User: The target is a bacterial cytidine deaminase: MITEALKARELAYAPYSKFKVGAALKTKSGKIYHGCNIENAAYSMCNCAERTALFKAYSDGEREFELLSVVADTHRPTPPCGACRQVIAELCSKDMKIVLTNLKGDIQETTVNDLLPGAFSPADLK

The starting binder is a nanobody: QVQLQESGGGLVQPGGSLRLSCAASGDFDNIILSGWYRQAPGHQRELVAVKDENGEEDYTESVKGRFTISRDNARKMVYLQMNSLKPEDTAVYYCNAIVDDSRYRGGPLTSYWGQGTQVTVSS

Where does it sit?

Expert: It covers the target's first helix, from Ile2 to Glu10, and the strands and loop from Lys97 to Glu109. The binder's CDR1 and CDR2 face the helix, its framework meets the loop, and CDR3 lies against the strands. Numbering is sequential along each chain, not by an antibody scheme. All structures and binding outcomes here are computed predictions, not measurements.

User: The first step is E56L. Binder Glu56 touches target Thr3 and forms a salt bridge with Lys7, but lies near the like-charged Glu4. Does the variant retain less affinity than the starting design?

Expert: No, it is predicted to hold more, and becomes the incumbent, the design that further mutations build on. Leu56 rests against target Thr3, Glu4 and Lys7, while binder Asp58 takes over the salt bridge. Leucine probably relieves repulsion while covering the nonpolar parts of these side chains.

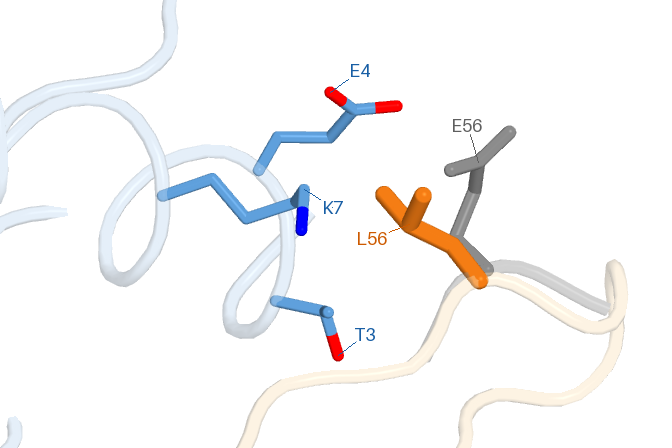
E56L beside target Thr3, Glu4 and Lys7, with the old side chain gray, the new one orange and target residues blue. These views use one predicted model apiece and draw its polar contacts as dashes; only those that persist from model to model count as bonds in the text.

User: In CDR3, Ser111 only grazes target Gly105 and Ile107. Is S111N likely to harm binding?

Expert: No, it is predicted to help, and is carried forward. Asn111 hydrogen-bonds to the backbone of target Gly105 and leans on Ile107. The longer side chain seems to span a gap that serine leaves open.

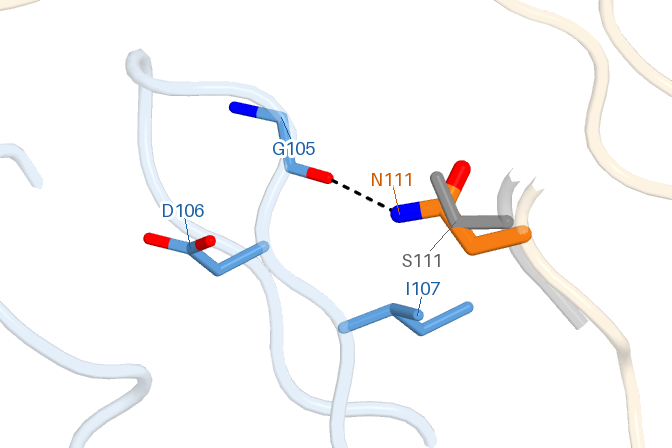
S111N beside target Gly105, Asp106 and Ile107.

User: Binder Leu56 covers target Thr3, Glu4 and Lys7. Could L56H weaken the interaction?

Expert: Yes, a large weakening is predicted, so leucine stays. His56 hydrogen-bonds to target Glu4, and binder Asp52 to target Thr3, but the leucine's packing disappears and binder Glu57 and Asp58 lose hold of target Lys7. The new polar contacts apparently cannot repay those losses.

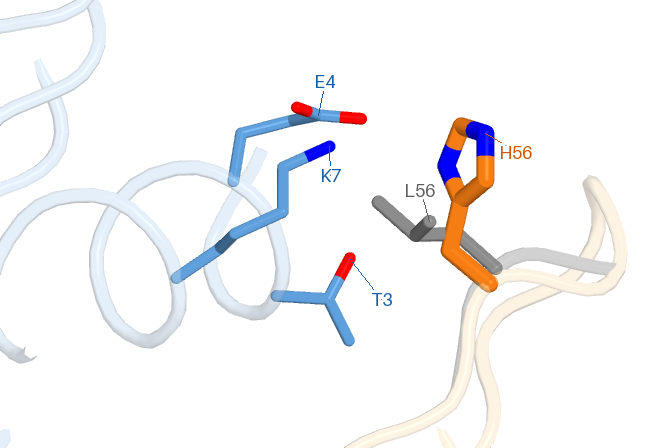
L56H beside target Thr3, Glu4 and Lys7.

User: In CDR1, Leu33 sits against target Ile2. Does L33D retain less affinity than the incumbent?

Expert: Yes, far less in the prediction, and it is dropped. The variant cannot be placed reliably on the target. A likely cause is the cost of stripping water from a charged group beside a hydrophobic isoleucine.

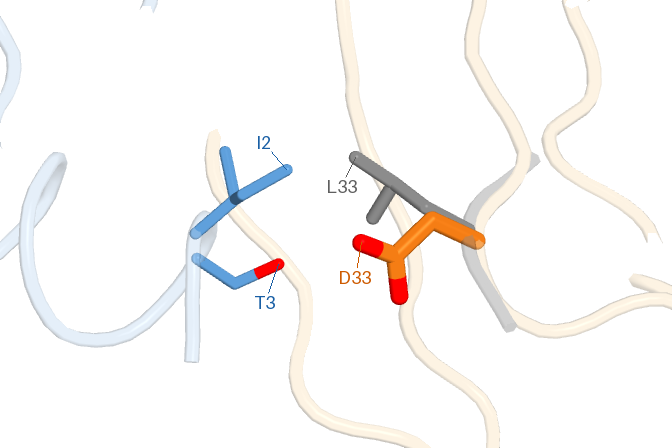
L33D laid onto the incumbent's pose, beside target Ile2 and Thr3.

User: Binder Asn111 bonds to the backbone of target Gly105 and touches Ile107. Is N111V likely to be harmful?

Expert: Yes, predicted binding falls, so asparagine stays. Val111 still touches target Ile107, and binder Leu47 and Asp52 gain packing against target Leu103 and Thr3, respectively. But valine's side chain cannot make the hydrogen bond, which probably explains the decline.

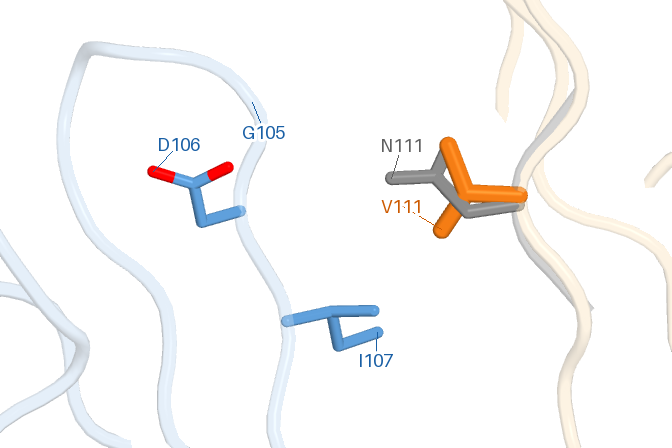
N111V beside target Gly105, Asp106 and Ile107.

User: In CDR3, Gly107 brushes target Lys97 and Glu109. Could G107N weaken the interaction?

Expert: Unlikely; it is predicted to stay similar, and the incumbent stands. Asn107 makes only glancing contact with target Glu109, so the added side chain seems to have little to do.

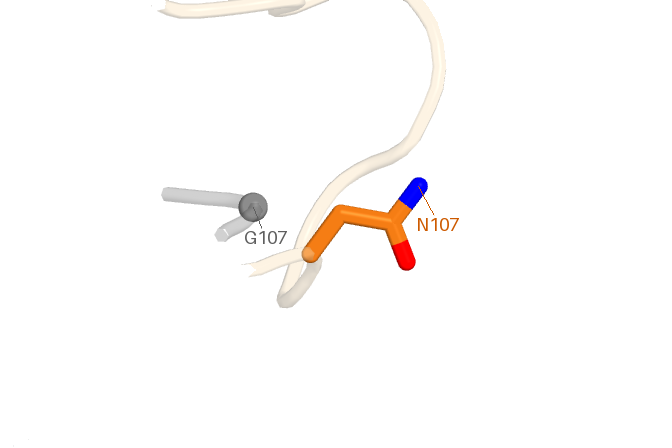
G107N, with the old binder laid onto the new pose and no target residue near enough to draw.

User: This step pairs Y104R and P108S in CDR3. Tyr104 has no consistent target contact, and Pro108 skims target Glu109. Does the variant retain less affinity?

Expert: No, its computed affinity is higher, and both mutations enter the incumbent. Arg104 has no consistent partner either, and Ser108 only brushes target Lys97 and Glu109. The contacts do not explain the gain, and neither mutation can be credited alone.

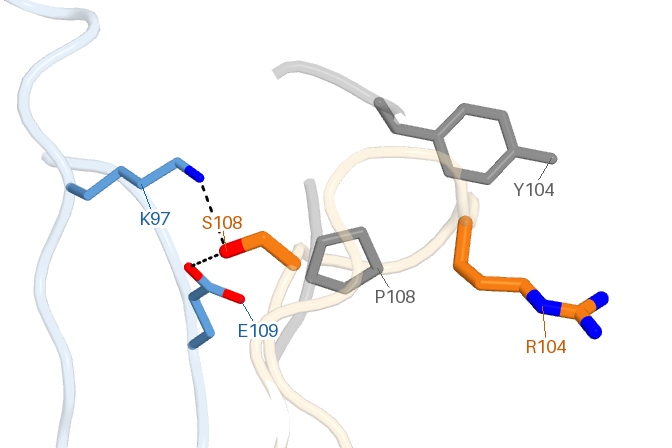
P108S and Y104R, with target Lys97 and Glu109.

User: Binder Leu56 lies against target Thr3, Glu4 and Lys7, while binder Ser108 grazes target Lys97 and Glu109. Is L56Y with S108T likely to be harmful?

Expert: Yes, the pair is predicted to be very harmful and is discarded. No dependable binding arrangement emerges. Tyrosine may be too bulky against the helix, though this step alone cannot separate the two mutations.

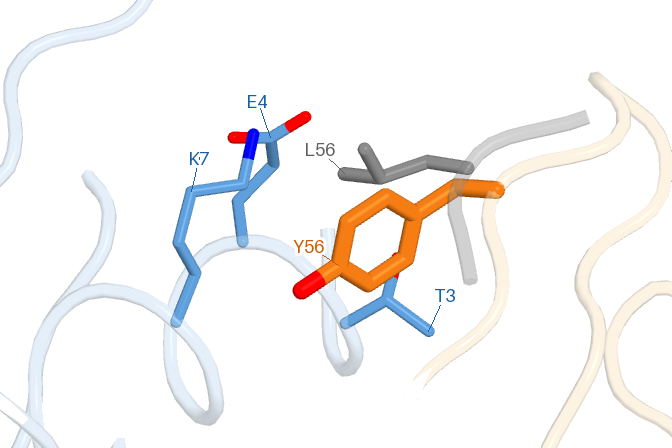
L56Y beside target Thr3, Glu4 and Lys7.

User: In CDR3, Leu109 nestles among target Val99, Ile107 and Glu109, and its backbone hydrogen-bonds to that glutamate. Could L109Y weaken the interaction?

Expert: Yes, the modelled interaction is much weaker, so leucine stays. The variant's position on the target is uncertain. This largely hydrophobic patch probably lacks room for a long ring with a polar tip.

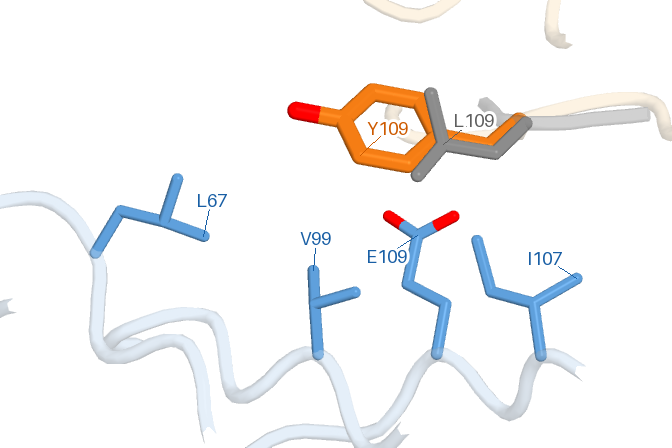
L109Y beside target Leu67, Val99, Ile107 and Glu109.

User: Binder Ser108 has only faint contact with target Lys97 and Glu109. Does S108T alone retain less affinity?

Expert: No, predicted affinity is about the same, and serine stays. Thr108 hydrogen-bonds to target Lys97 and, through its backbone, to Glu109, but such bonds may gain little where water competes. Since threonine is tolerated, L56Y is the likely cause of the earlier pair's loss.

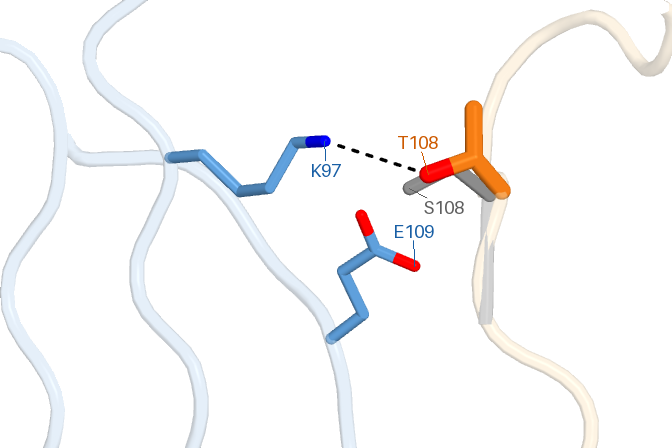
S108T beside target Lys97 and Glu109.

User: Binder Asn111 links the backbone of target Gly105 with Ile107. Is N111R likely to be harmful?

Expert: Yes, severely so in the prediction, and it is rejected. There is no trustworthy placement from which to read contacts. Arginine is probably too long for a spot that a short amide already spans.

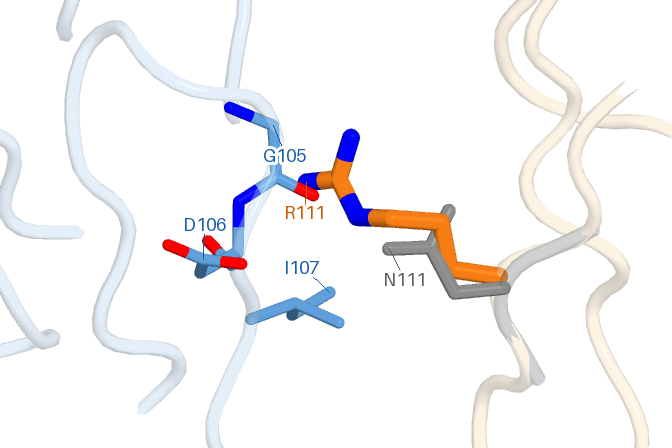
N111R laid onto the incumbent's pose, beside target Gly105, Asp106 and Ile107.

User: In CDR2, Asp58 forms a salt bridge with target Lys7 but sits near the like-charged Glu10. Could D58Y weaken the interaction?

Expert: Unlikely; it is predicted to strengthen it, and joins the incumbent. Tyr58 lies across target Leu6, Lys7 and Glu10 and hydrogen-bonds to Glu10. Binder Asp52 gains contact with target Thr3, while binder Lys64 loses its salt bridge to target Glu10. Broader packing and less repulsion plausibly outweigh the lost charge pairs.

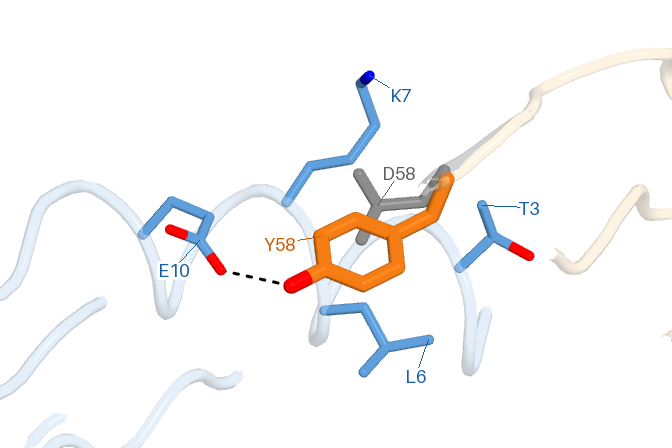
D58Y beside target Thr3, Leu6, Lys7 and Glu10.

User: Binder Leu56 still covers target Thr3, Glu4 and Lys7. Does L56F retain less affinity than the new incumbent?

Expert: Yes, it is predicted to retain less, and is set aside. Phe56 keeps firm contact only with target Thr3, and the backbone of binder Glu57 loses its hydrogen bond to target Lys7. A flat ring seems to fit here less well than branched leucine.

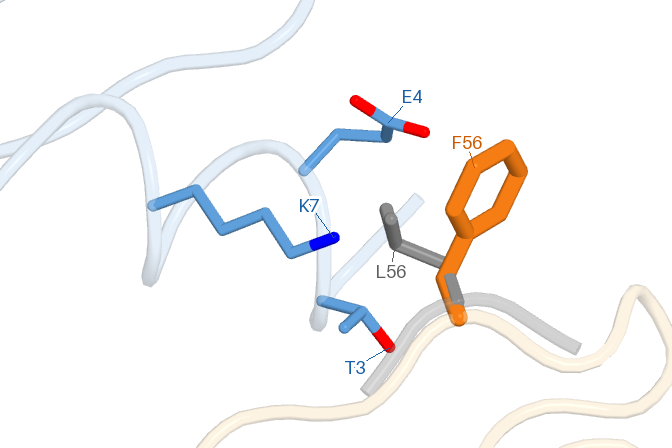
L56F beside target Thr3, Glu4 and Lys7.

User: With that leucine against the helix and binder Gly107 skimming target Lys97 and Glu109, is L56F plus G107S likely to be harmful?

Expert: Yes, computed binding is weaker, and neither is kept. Ser107 hydrogen-bonds to target Glu109, but binder Phe56 hardly reaches target Thr3, Glu4 and Lys7. The new bond apparently fails to offset phenylalanine's poor fit.

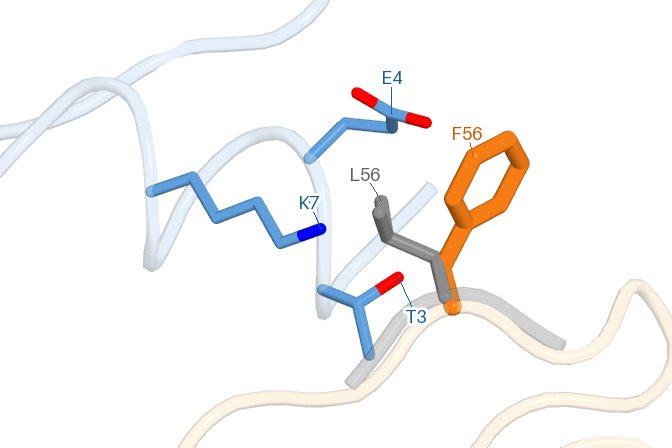
L56F from the paired mutations, beside target Thr3, Glu4 and Lys7.

User: Binder Tyr58 spans target Leu6, Lys7 and Glu10, hydrogen-bonding to the glutamate. Could Y58K weaken the interaction?

Expert: Yes, it is expected to weaken it greatly, so tyrosine stays. Lys58 touches the same residues and even forms a salt bridge with target Glu10, so the contacts alone do not explain the drop. Losing the broad ring and placing a positive charge near target Lys7 may both contribute.

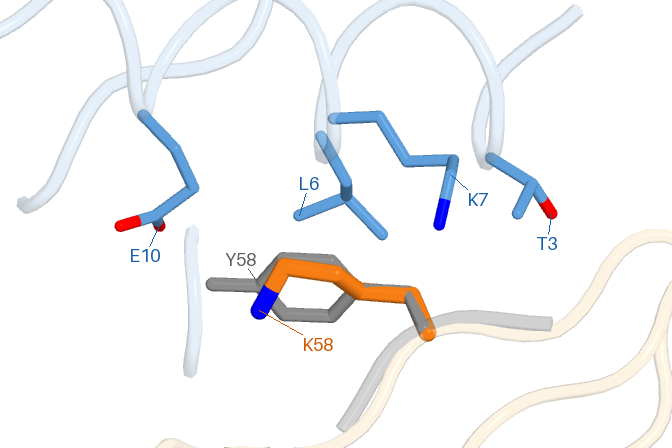
Y58K beside target Thr3, Leu6, Lys7 and Glu10.

User: In CDR2, Glu57 hydrogen-bonds through its backbone to target Lys7. Does E57Q retain less affinity?

Expert: No, modelled affinity is about the same, and the incumbent stands. Gln57 keeps that bond, as one would expect for a contact made by the main chain.

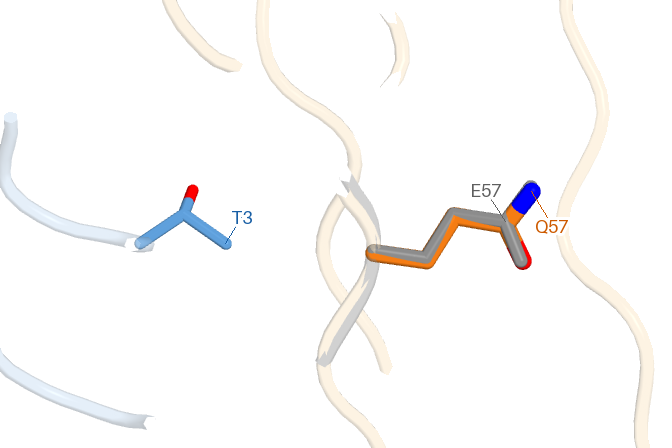
E57Q, with target Thr3.

User: Y58F removes the hydroxyl from binder Tyr58, which bonds to target Glu10 and also covers Leu6 and Lys7. Is that likely to be harmful?

Expert: No, it is predicted to be neutral, and tyrosine remains. Phe58 covers the same residues without the hydrogen bond, while the backbone of binder Ser108 gains one to target Glu109. This suggests that the ring matters more than the hydroxyl.

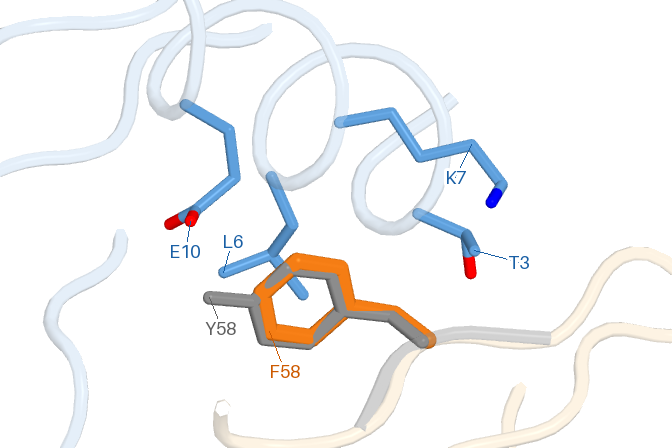
Y58F beside target Thr3, Leu6, Lys7 and Glu10.

User: Binder Ser108 now just brushes target Glu109. Could S108K weaken the interaction?

Expert: Unlikely; predicted binding stays similar, and serine is kept. Lys108 also only grazes target Glu109 and forms no salt bridge, perhaps because it remains mostly in water.

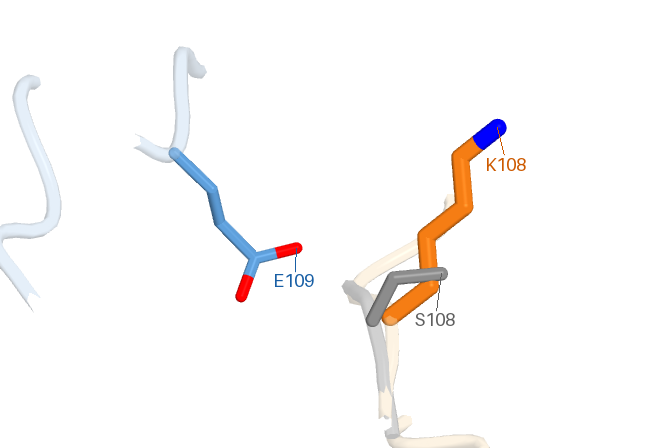
S108K beside target Glu109.

User: Which design comes out best overall?

Expert: The incumbent carrying E56L, D58Y, Y104R, P108S and S111N. It is predicted to bind far better than the start, with a confidently modelled interface.

Its sequence is: QVQLQESGGGLVQPGGSLRLSCAASGDFDNIILSGWYRQAPGHQRELVAVKDENGLEYYTESVKGRFTISRDNARKMVYLQMNSLKPEDTAVYYCNAIVDDSRRRGGSLTNYWGQGTQVTVSS

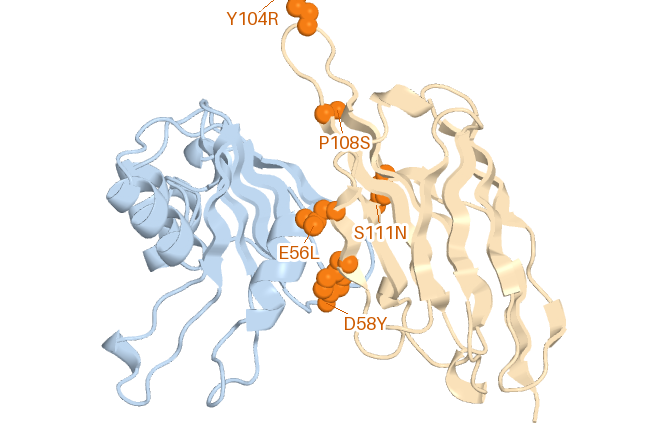
The final complex, with the target pale blue, the binder pale orange and side chains that differ from the start as orange spheres.

User: What does this target want from a binder?

Expert: Along the target's helix, the predictions favor nonpolar side chains of suitable shape: binder Leu33 against target Ile2, binder Leu56 across target Thr3, Glu4 and Lys7, and tyrosine or phenylalanine at binder position 58 over target Leu6, Lys7 and Glu10. On the strands and loop, they favor binder Leu109 against target Val99 and Ile107, and the short amide of binder Asn111 reaching the backbone of target Gly105.

Binder Tyr37, Gln44, Arg45, Leu47 and Trp113 hold the target loop from Leu103 to Asp106, and binder Ile98 meets target Ile107, though no step tests them. Binder Arg104 and Ser108 are favored as a pair, for unclear reasons.

In the binder, the predictions argue against aspartate at 33, rings at 56, the charged residues seen at 56 and 58, tyrosine at 109, and valine or arginine at 111. The single mutations at 57, 107 and 108 change little. An added hydrogen bond or salt bridge is not enough on its own, especially where it replaces a close nonpolar fit.